# Mutating a nanobody against HisH

The target is the imidazole glycerol phosphate synthase subunit HisH from Coriobacteriia.

Target sequence: MANAPTIAVIDYHKGNLSSVARGLARAGAEALVTDDPAQIRTADALVLPGVGSFYDAIAFMRESGQDEAVLDAVRGGAGVPFLGICLGLQLLFERGGEGVPTDGAAVESADSYGAGLAPGTVFEAEGRRWVRGLGLLHGSCTVLPSRRLKVPHVGWDQVHLTHSGSRHPLLQGFAEGTNVYFTHSYAVETDIDPSDAVALTHYARNFASVVCRGNLYGCQFHPEKSSAHGHQILENFVALARLSKGLE

Starting nanobody, numbered sequentially along the chain: QVQLVESGGGLVQAGGSLRLSCAASGSIFRRYFMGWYRQAPGKQRELVAVIRDDGITSYADSVEGRSTISSDNAKNTVYLQLSSLKPEDTAVYYCNAFVTLPSNPNKLYDYWGQGTQVTVSS

In silico complex, binder last:
Amino acid sequence: MANAPTIAVIDYHKGNLSSVARGLARAGAEALVTDDPAQIRTADALVLPGVGSFYDAIAFMRESGQDEAVLDAVRGGAGVPFLGICLGLQLLFERGGEGVPTDGAAVESADSYGAGLAPGTVFEAEGRRWVRGLGLLHGSCTVLPSRRLKVPHVGWDQVHLTHSGSRHPLLQGFAEGTNVYFTHSYAVETDIDPSDAVALTHYARNFASVVCRGNLYGCQFHPEKSSAHGHQILENFVALARLSKGLE
Amino acid sequence: QVQLVESGGGLVQAGGSLRLSCAASGSIFRRYFMGWYRQAPGKQRELVAVIRDDGITSYADSVEGRSTISSDNAKNTVYLQLSSLKPEDTAVYYCNAFVTLPSNPNKLYDYWGQGTQVTVSS
Repeated sequence: MANAPTIAVIDYHKGNLSSVARGLARAGAEALVTDDPAQIRTADALVLPGVGSFYDAIAFMRESGQDEAVLDAVRGGAGVPFLGICLGLQLLFERGGEGVPTDGAAVESADSYGAGLAPGTVFEAEGRRWVRGLGLLHGSCTVLPSRRLKVPHVGWDQVHLTHSGSRHPLLQGFAEGTNVYFTHSYAVETDIDPSDAVALTHYARNFASVVCRGNLYGCQFHPEKSSAHGHQILENFVALARLSKGLE
Repeated sequence: QVQLVESGGGLVQAGGSLRLSCAASGSIFRRYFMGWYRQAPGKQRELVAVIRDDGITSYADSVEGRSTISSDNAKNTVYLQLSSLKPEDTAVYYCNAFVTLPSNPNKLYDYWGQGTQVTVSS
């Protein structure tokens, strides 16, 4: 008899995770909300939810050892599936600008993306301060332009699938142009590897709203708050977790 | 490196039609999307229509059923046909291209045109 995959919902103490956990449970997973690195390392798949600032989240993950646990779990040939939601998508990337301390020491980095720096490290590159993310995907997360627009981006907006996105198992049954719920002030820049951007959305600028590379996935919107269409993505992720575990 | 030039805007009566054109100059390695966006005074720039490199199209809800996006890939040109125009369609219409370049096929570039004014009178 096939068992439900255990999916760790990573708790870095920044919000209520009940909607994500209920969405995963409804999709057929054993959702485990946890801040414990040992549970992260042994889960069948990971969800990194998204609340708070880039710096606050990654700093907590570094202090608690969650950053290394995630990296241990997802890297290598047997890496488990990972889904980042909203801020959790952004933390996949090499650097972010949200919430970066303006005081204190920053490492000067010859590499613009802080290659070799631990997650949470503040560094300077290209005339500004950055925070090193998990560094699993190439790219930067920056603020949406606010000249004449309301920021944060709050509300329902369309997702436009790339050709690869329309064929990707994560997005099976998810139609081109579907509206999903967004609430974010930052988004990934166009410095992303084009093959990792599997869907795009426009608000203030164009940004990758879904990313996929190997076992790593991310949604800038909140699938757990996006009605049946968002639930479809959670179902697809649980299916990917079952396949990865060999449960079918 | 890539420049987008819009044309076809102007003044039109409510219920009328317009055809916008956007020509891309420069060398493109891979075209992920081209599309049309619009910005009315005091409002956010919003999607109108997008066409993917394999010809799949998508439309904003506000123009669904009365707009058609198409492409001529040999000319790197995208067209937007708007019909049953309403005063609410009054905006600057911008062409956008999400592409990679031969000089760096591993970097995504986001190009925007200067915009063309569409004004729909009652």

All structures and binding outcomes here are computer predictions rather than measurements.

## V50L

The binder's Val50, in CDR2, packs against the target's His160. Is the target predicted to be held less tightly after V50L?

No, more tightly. Leucine keeps the same partner, and its longer nonpolar side chain probably fits the histidine ring more closely. This candidate becomes the parent, on which further mutations are made.

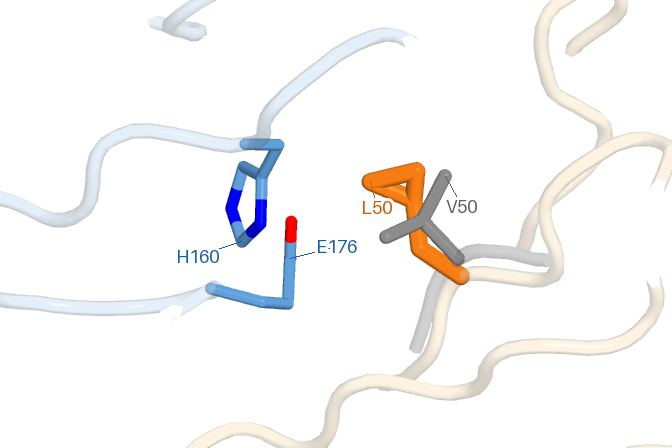
V50L near the target's His160 and Glu176, with the old side chain gray, the new one orange and target residues blue. Only one of the repeated predictions is pictured each time, with dashes for its possible hydrogen bonds; a bond that most other predictions lack is treated as absent in the text.

## N96Q

Asn96, in CDR3, hydrogen-bonds to the target's Asn206. What does N96Q do to predicted binding?

It weakens it. Glutamine only grazes Asn206, and the binder's Asp110 stops packing there too. The extra methylene probably carries the amide out of hydrogen-bonding position, so Asn96 stays.

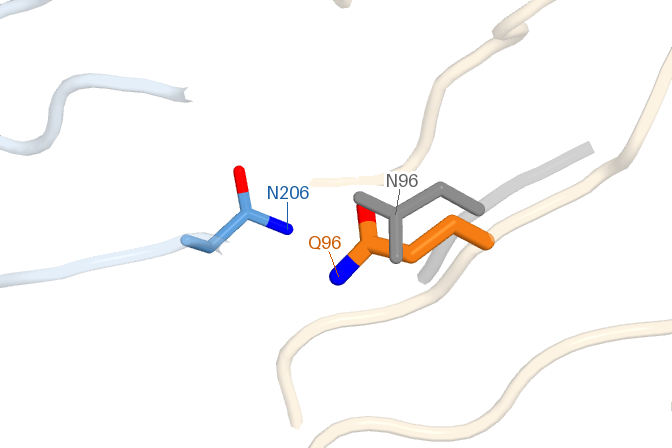
N96Q beside the target's Asn206.

## R30W and D54E

In the parent, Arg30 of CDR1 and Asp54 of CDR2 both brush the target's His163. Do R30W and D54E together help predicted binding, hurt it or leave it alone?

They hurt it badly and are dropped. The candidate has no reliable pose. Both side chains grow and may crowd the area around His163, but their effects cannot be separated.

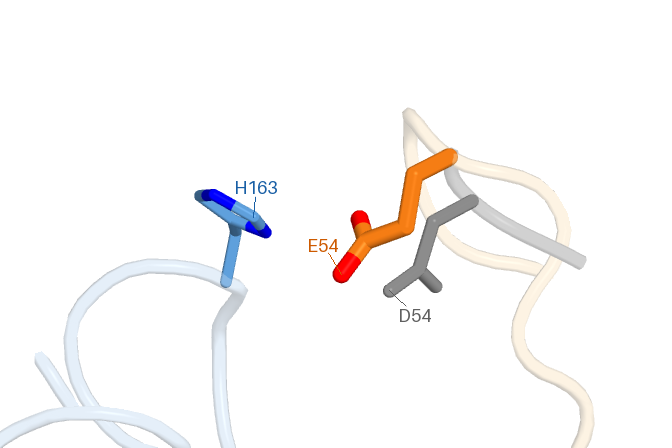
D54E beside the target's His163.

## L108D

Leu108, in CDR3, rests against the target's Pro194. What is the expected binding outcome of L108D?

A large reduction, with no dependable placement on the target. Aspartate probably suits the nonpolar proline ring poorly, and the target's nearby Asp191 and Asp193 may repel it. Leucine is retained.

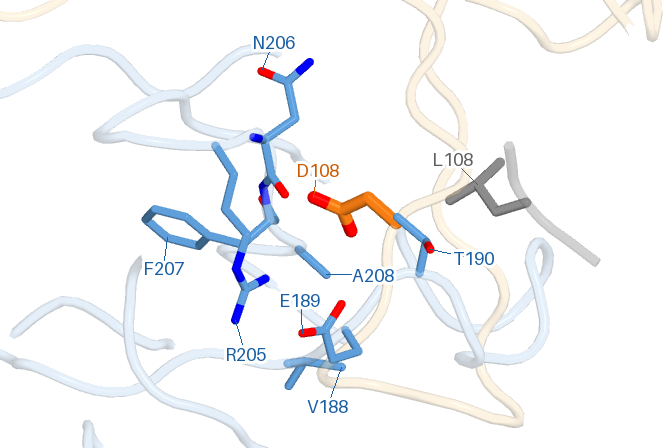
L108D laid onto the parent's pose, with the target's Val188, Glu189, Thr190 and Arg205 through Ala208.

## F33M

Phe33, in CDR1, lies against the target's His160, Thr162 and Leu200. With F33M, would the modelled binder hold on more firmly?

No, far less firmly. Methionine keeps His160 and Leu200 but trades Thr162 for Leu161. The binder also loses hydrogen bonds from Gln44 to the target's Tyr203 and from Arg52 to the Thr162 backbone, along with Leu47's packing on His160. A rigid ring seems to seat the interface better than a flexible chain, and Phe33 stays.

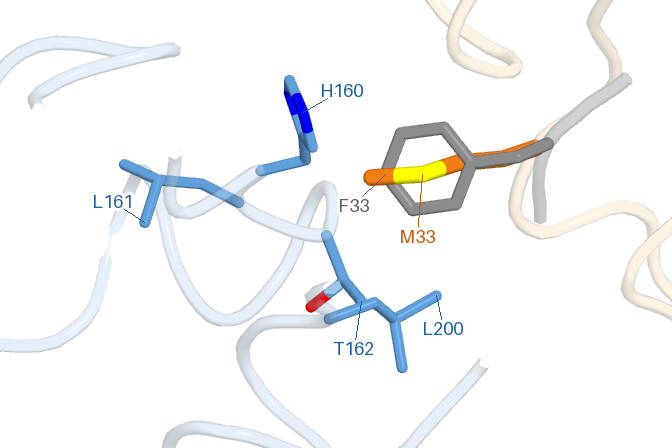
F33M among the target's His160, Leu161, Thr162 and Leu200.

## N96H and N106V

Within CDR3, Asn96 bonds to the target's Asn206, while Asn106 skims its Ile192, Asp193 and Pro194. Is the predicted grip looser after N96H and N106V?

Yes, much looser, and the pose is uncertain. Given the N96Q result, disturbing the bond to Asn206 is a plausible cause, though the valine could contribute. Neither mutation is kept.

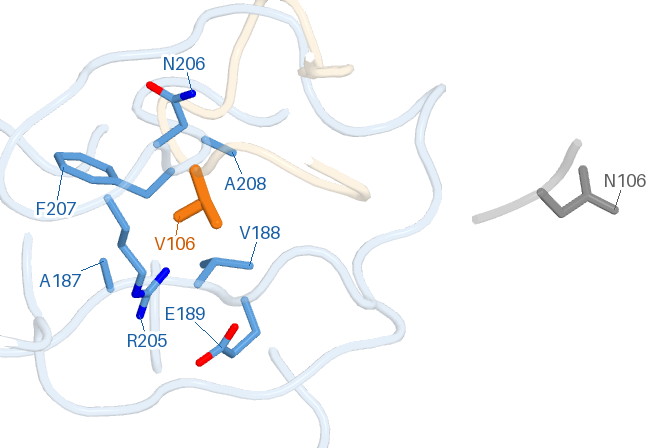
N106V laid onto the parent's pose, with the target's Ala187 through Glu189 and Arg205 through Ala208.

## D54L

The parent's Asp54 makes only light contact with the target's His163. What consequence does D54L have for computed binding?

Binding becomes far weaker, and no credible pose emerges. So light a contact hardly explains this. A short, polar side chain may be needed to shape CDR2 or face the histidine, which would also fit the D54E candidate. Aspartate remains.

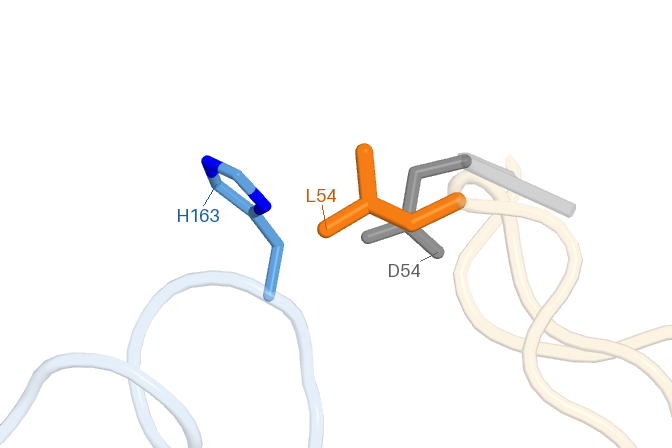
D54L beside the target's His163.

## T100K and D110V

In CDR3, Thr100 packs on the target's Pro194, and Asp110 both packs against and hydrogen-bonds to its Asn206. Are T100K and D110V predicted to be helpful, harmful or neutral?

Very harmful, leaving no trustworthy pose. Valine's side chain cannot hydrogen-bond, and lysine brings length and charge to a nonpolar contact. Either could be responsible, and both are discarded.

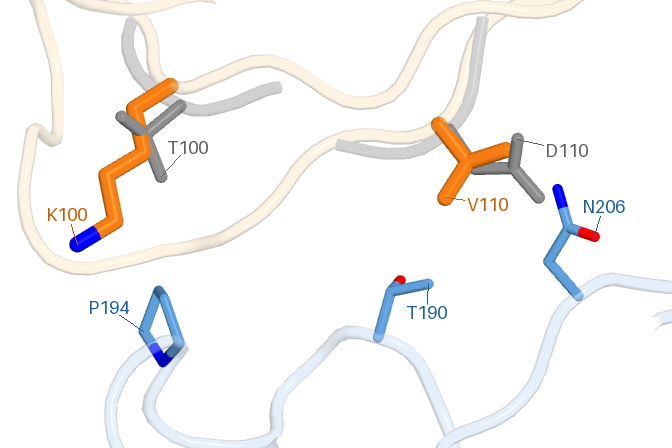
D110V and T100K laid onto the parent's pose, with the target's Thr190, Pro194 and Asn206.

## N106G

The binder's Asn106 sits at the edge of the target's Ile192, Asp193 and Pro194. How does N106G turn out for predicted binding?

There is no meaningful shift. Glycine skims the same residues, suggesting that the asparagine side chain adds little. The parent is unchanged.

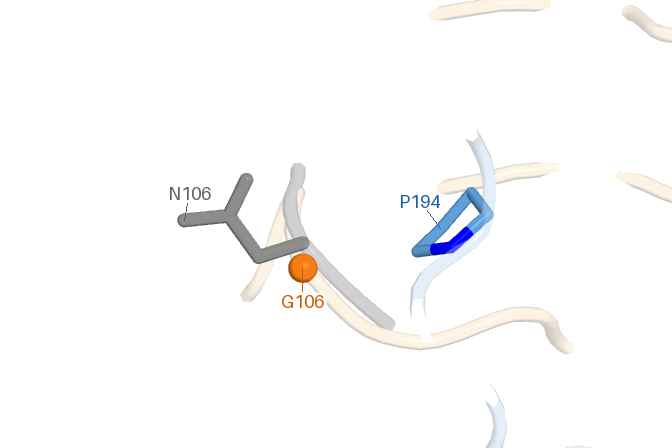
N106G near the target's Pro194.

## S58G

Ser58, in CDR2, touches and hydrogen-bonds to the target's Glu176. Would S58G give a firmer hold in the model?

No, about the same, so serine stays. Glycine scarcely reaches Glu176. The binder also loses Tyr32's contact with the target's Thr162, Phe98's with Asn206 and Gln44's hydrogen bond to Tyr203. A new bond from its Asp61 to the target's Asn179 may compensate.

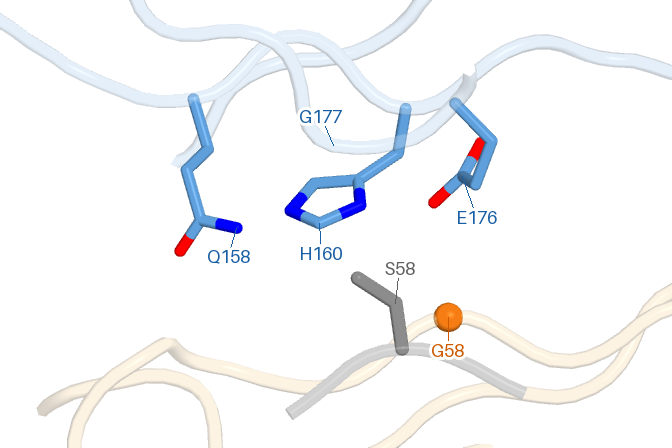
S58G with the target's Gln158, His160, Glu176 and Gly177.

## K107R

Lys107, in CDR3, just reaches the target's Thr190 and Pro194. Should K107R be expected to loosen binding?

No, it is predicted to tighten it. Arginine hydrogen-bonds to Thr190 and packs against the target's Asp191. Its broad guanidinium group probably reaches partners that lysine misses, while keeping a positive charge near this acidic loop. The candidate becomes the parent.

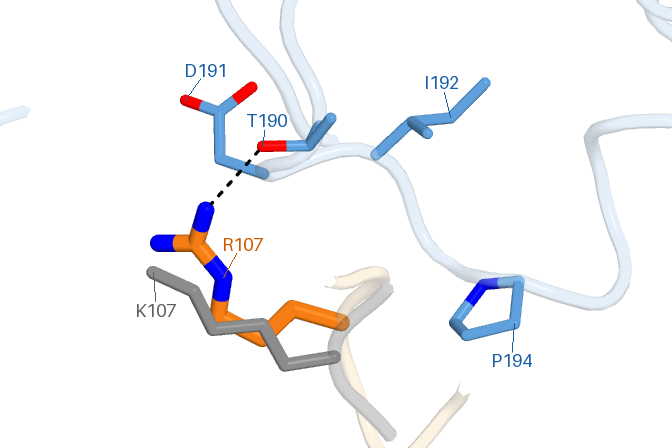
K107R with the target's Thr190, Asp191, Ile192 and Pro194.

## D53L

Asp53, in CDR2, has a glancing contact with the target's His163. What effect does D53L have on modelled binding?

It becomes much weaker, and the parent stands. Leucine finds no lasting partner, while the binder's Arg52 comes off His163 and Arg107 loses its bond to Thr190. These wider losses suggest that aspartate supports the loop's shape and thus the binder's seating.

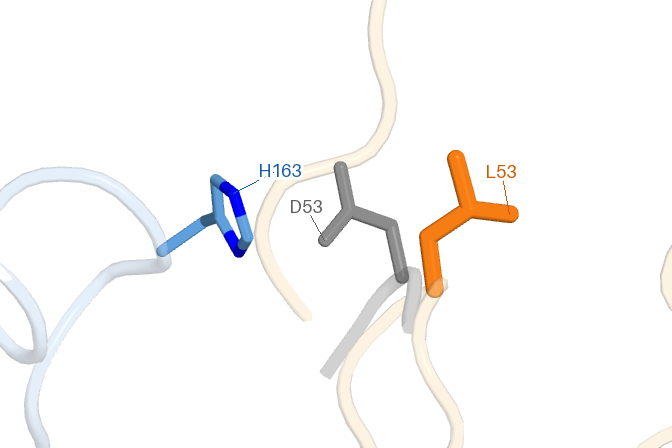
D53L near the target's His163.

## Y32I and F98I

Tyr32, in CDR1, packs on the target's Pro194, and Phe98, in CDR3, on its Thr190, Leu200 and Asn206. Does the prediction rate Y32I with F98I as a help, a hindrance or neither?

A help, making this the parent. Ile32 only brushes Thr162, and Ile98 keeps Leu200 and Asn206. The binder's Arg52 gains a hydrogen bond to the target's Ser166, and Leu108 gains packing on Ile192. Hydrogen bonds from the binder's Tyr37 to Asn206 and Ser58 to His160 disappear, as does Leu47's contact with His160. Smaller side chains may let the loops settle closer, but neither mutation can be credited alone.

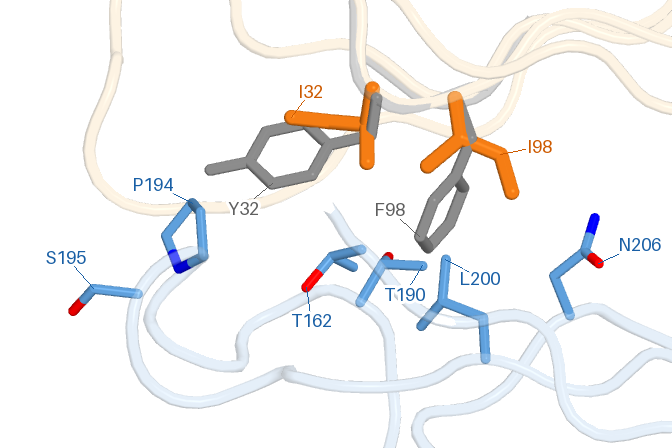
F98I and Y32I with the target's Thr162, Thr190, Pro194, Ser195, Leu200 and Asn206.

## R52N and Y59H

In CDR2, Arg52 hydrogen-bonds to the target's Ser166 and the backbone of Leu161 and Thr162, and packs on Thr162 and His163. Tyr59's backbone bonds to the target's Gln158. What is the predicted result of R52N with Y59H?

No real change, and neither is adopted. Asn52 keeps only the Leu161 bond, and His59 hardly meets Gln158. A new salt bridge from the binder's Asp54 to the target's Arg167 may offset these losses.

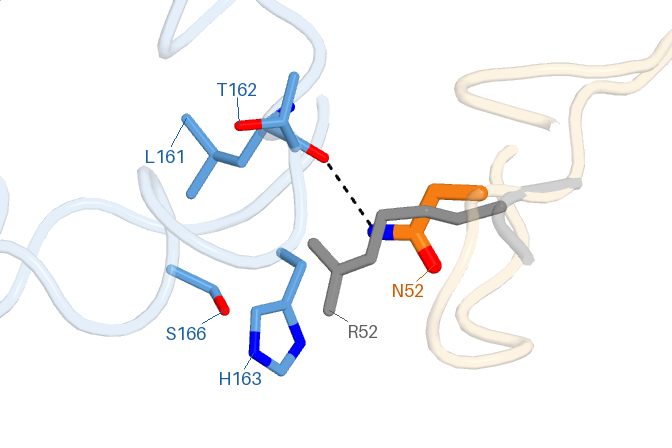
R52N with the target's Leu161, Thr162, His163 and Ser166.

## The resulting design

The best candidate carries V50L, K107R, Y32I and F98I. It has a confidently modelled interface and is predicted to bind far better than the starting nanobody.

Final sequence: QVQLVESGGGLVQAGGSLRLSCAASGSIFRRIFMGWYRQAPGKQRELVALIRDDGITSYADSVEGRSTISSDNAKNTVYLQLSSLKPEDTAVYYCNAIVTLPSNPNRLYDYWGQGTQVTVSS

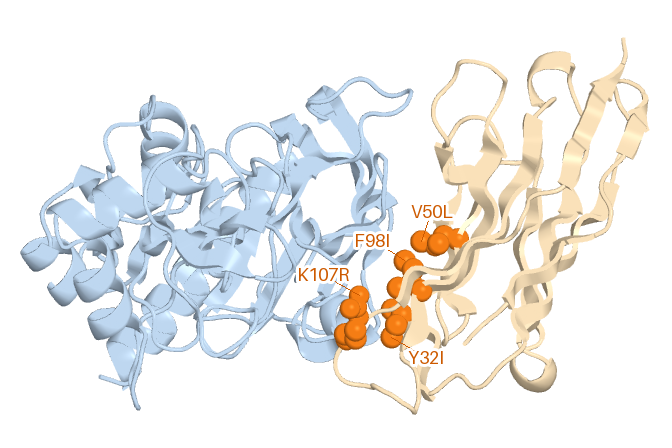
The final complex, with the target pale blue, the binder pale orange and side chains that differ from the start as orange spheres.

## What the target asks of a binder

The predictions favor nonpolar cover for the target's His160 and Leu200 strands, supplied by the binder's aromatic Phe33, Leu50 and Ile98, the last tested only alongside Ile32. The target's Asn206 suits short hydrogen-bonding partners, Asn96 and Asp110. Its loop from Thr190 to Pro194 suits the binder's positive Arg107 and hydrophobic Leu108, with Thr100 alongside. Framework residues Tyr37 and Trp112 cover the target's His202, though neither is tested.

Near the target's His163, the predictions favor keeping the binder's Asp53 and Asp54, however light their contacts look. They argue against leucine at either position, an acid at 108, methionine at 33 and a longer side chain at 96. The binder tolerates glycine at 58 or 106, and Asn52 paired with His59, without predicted gain.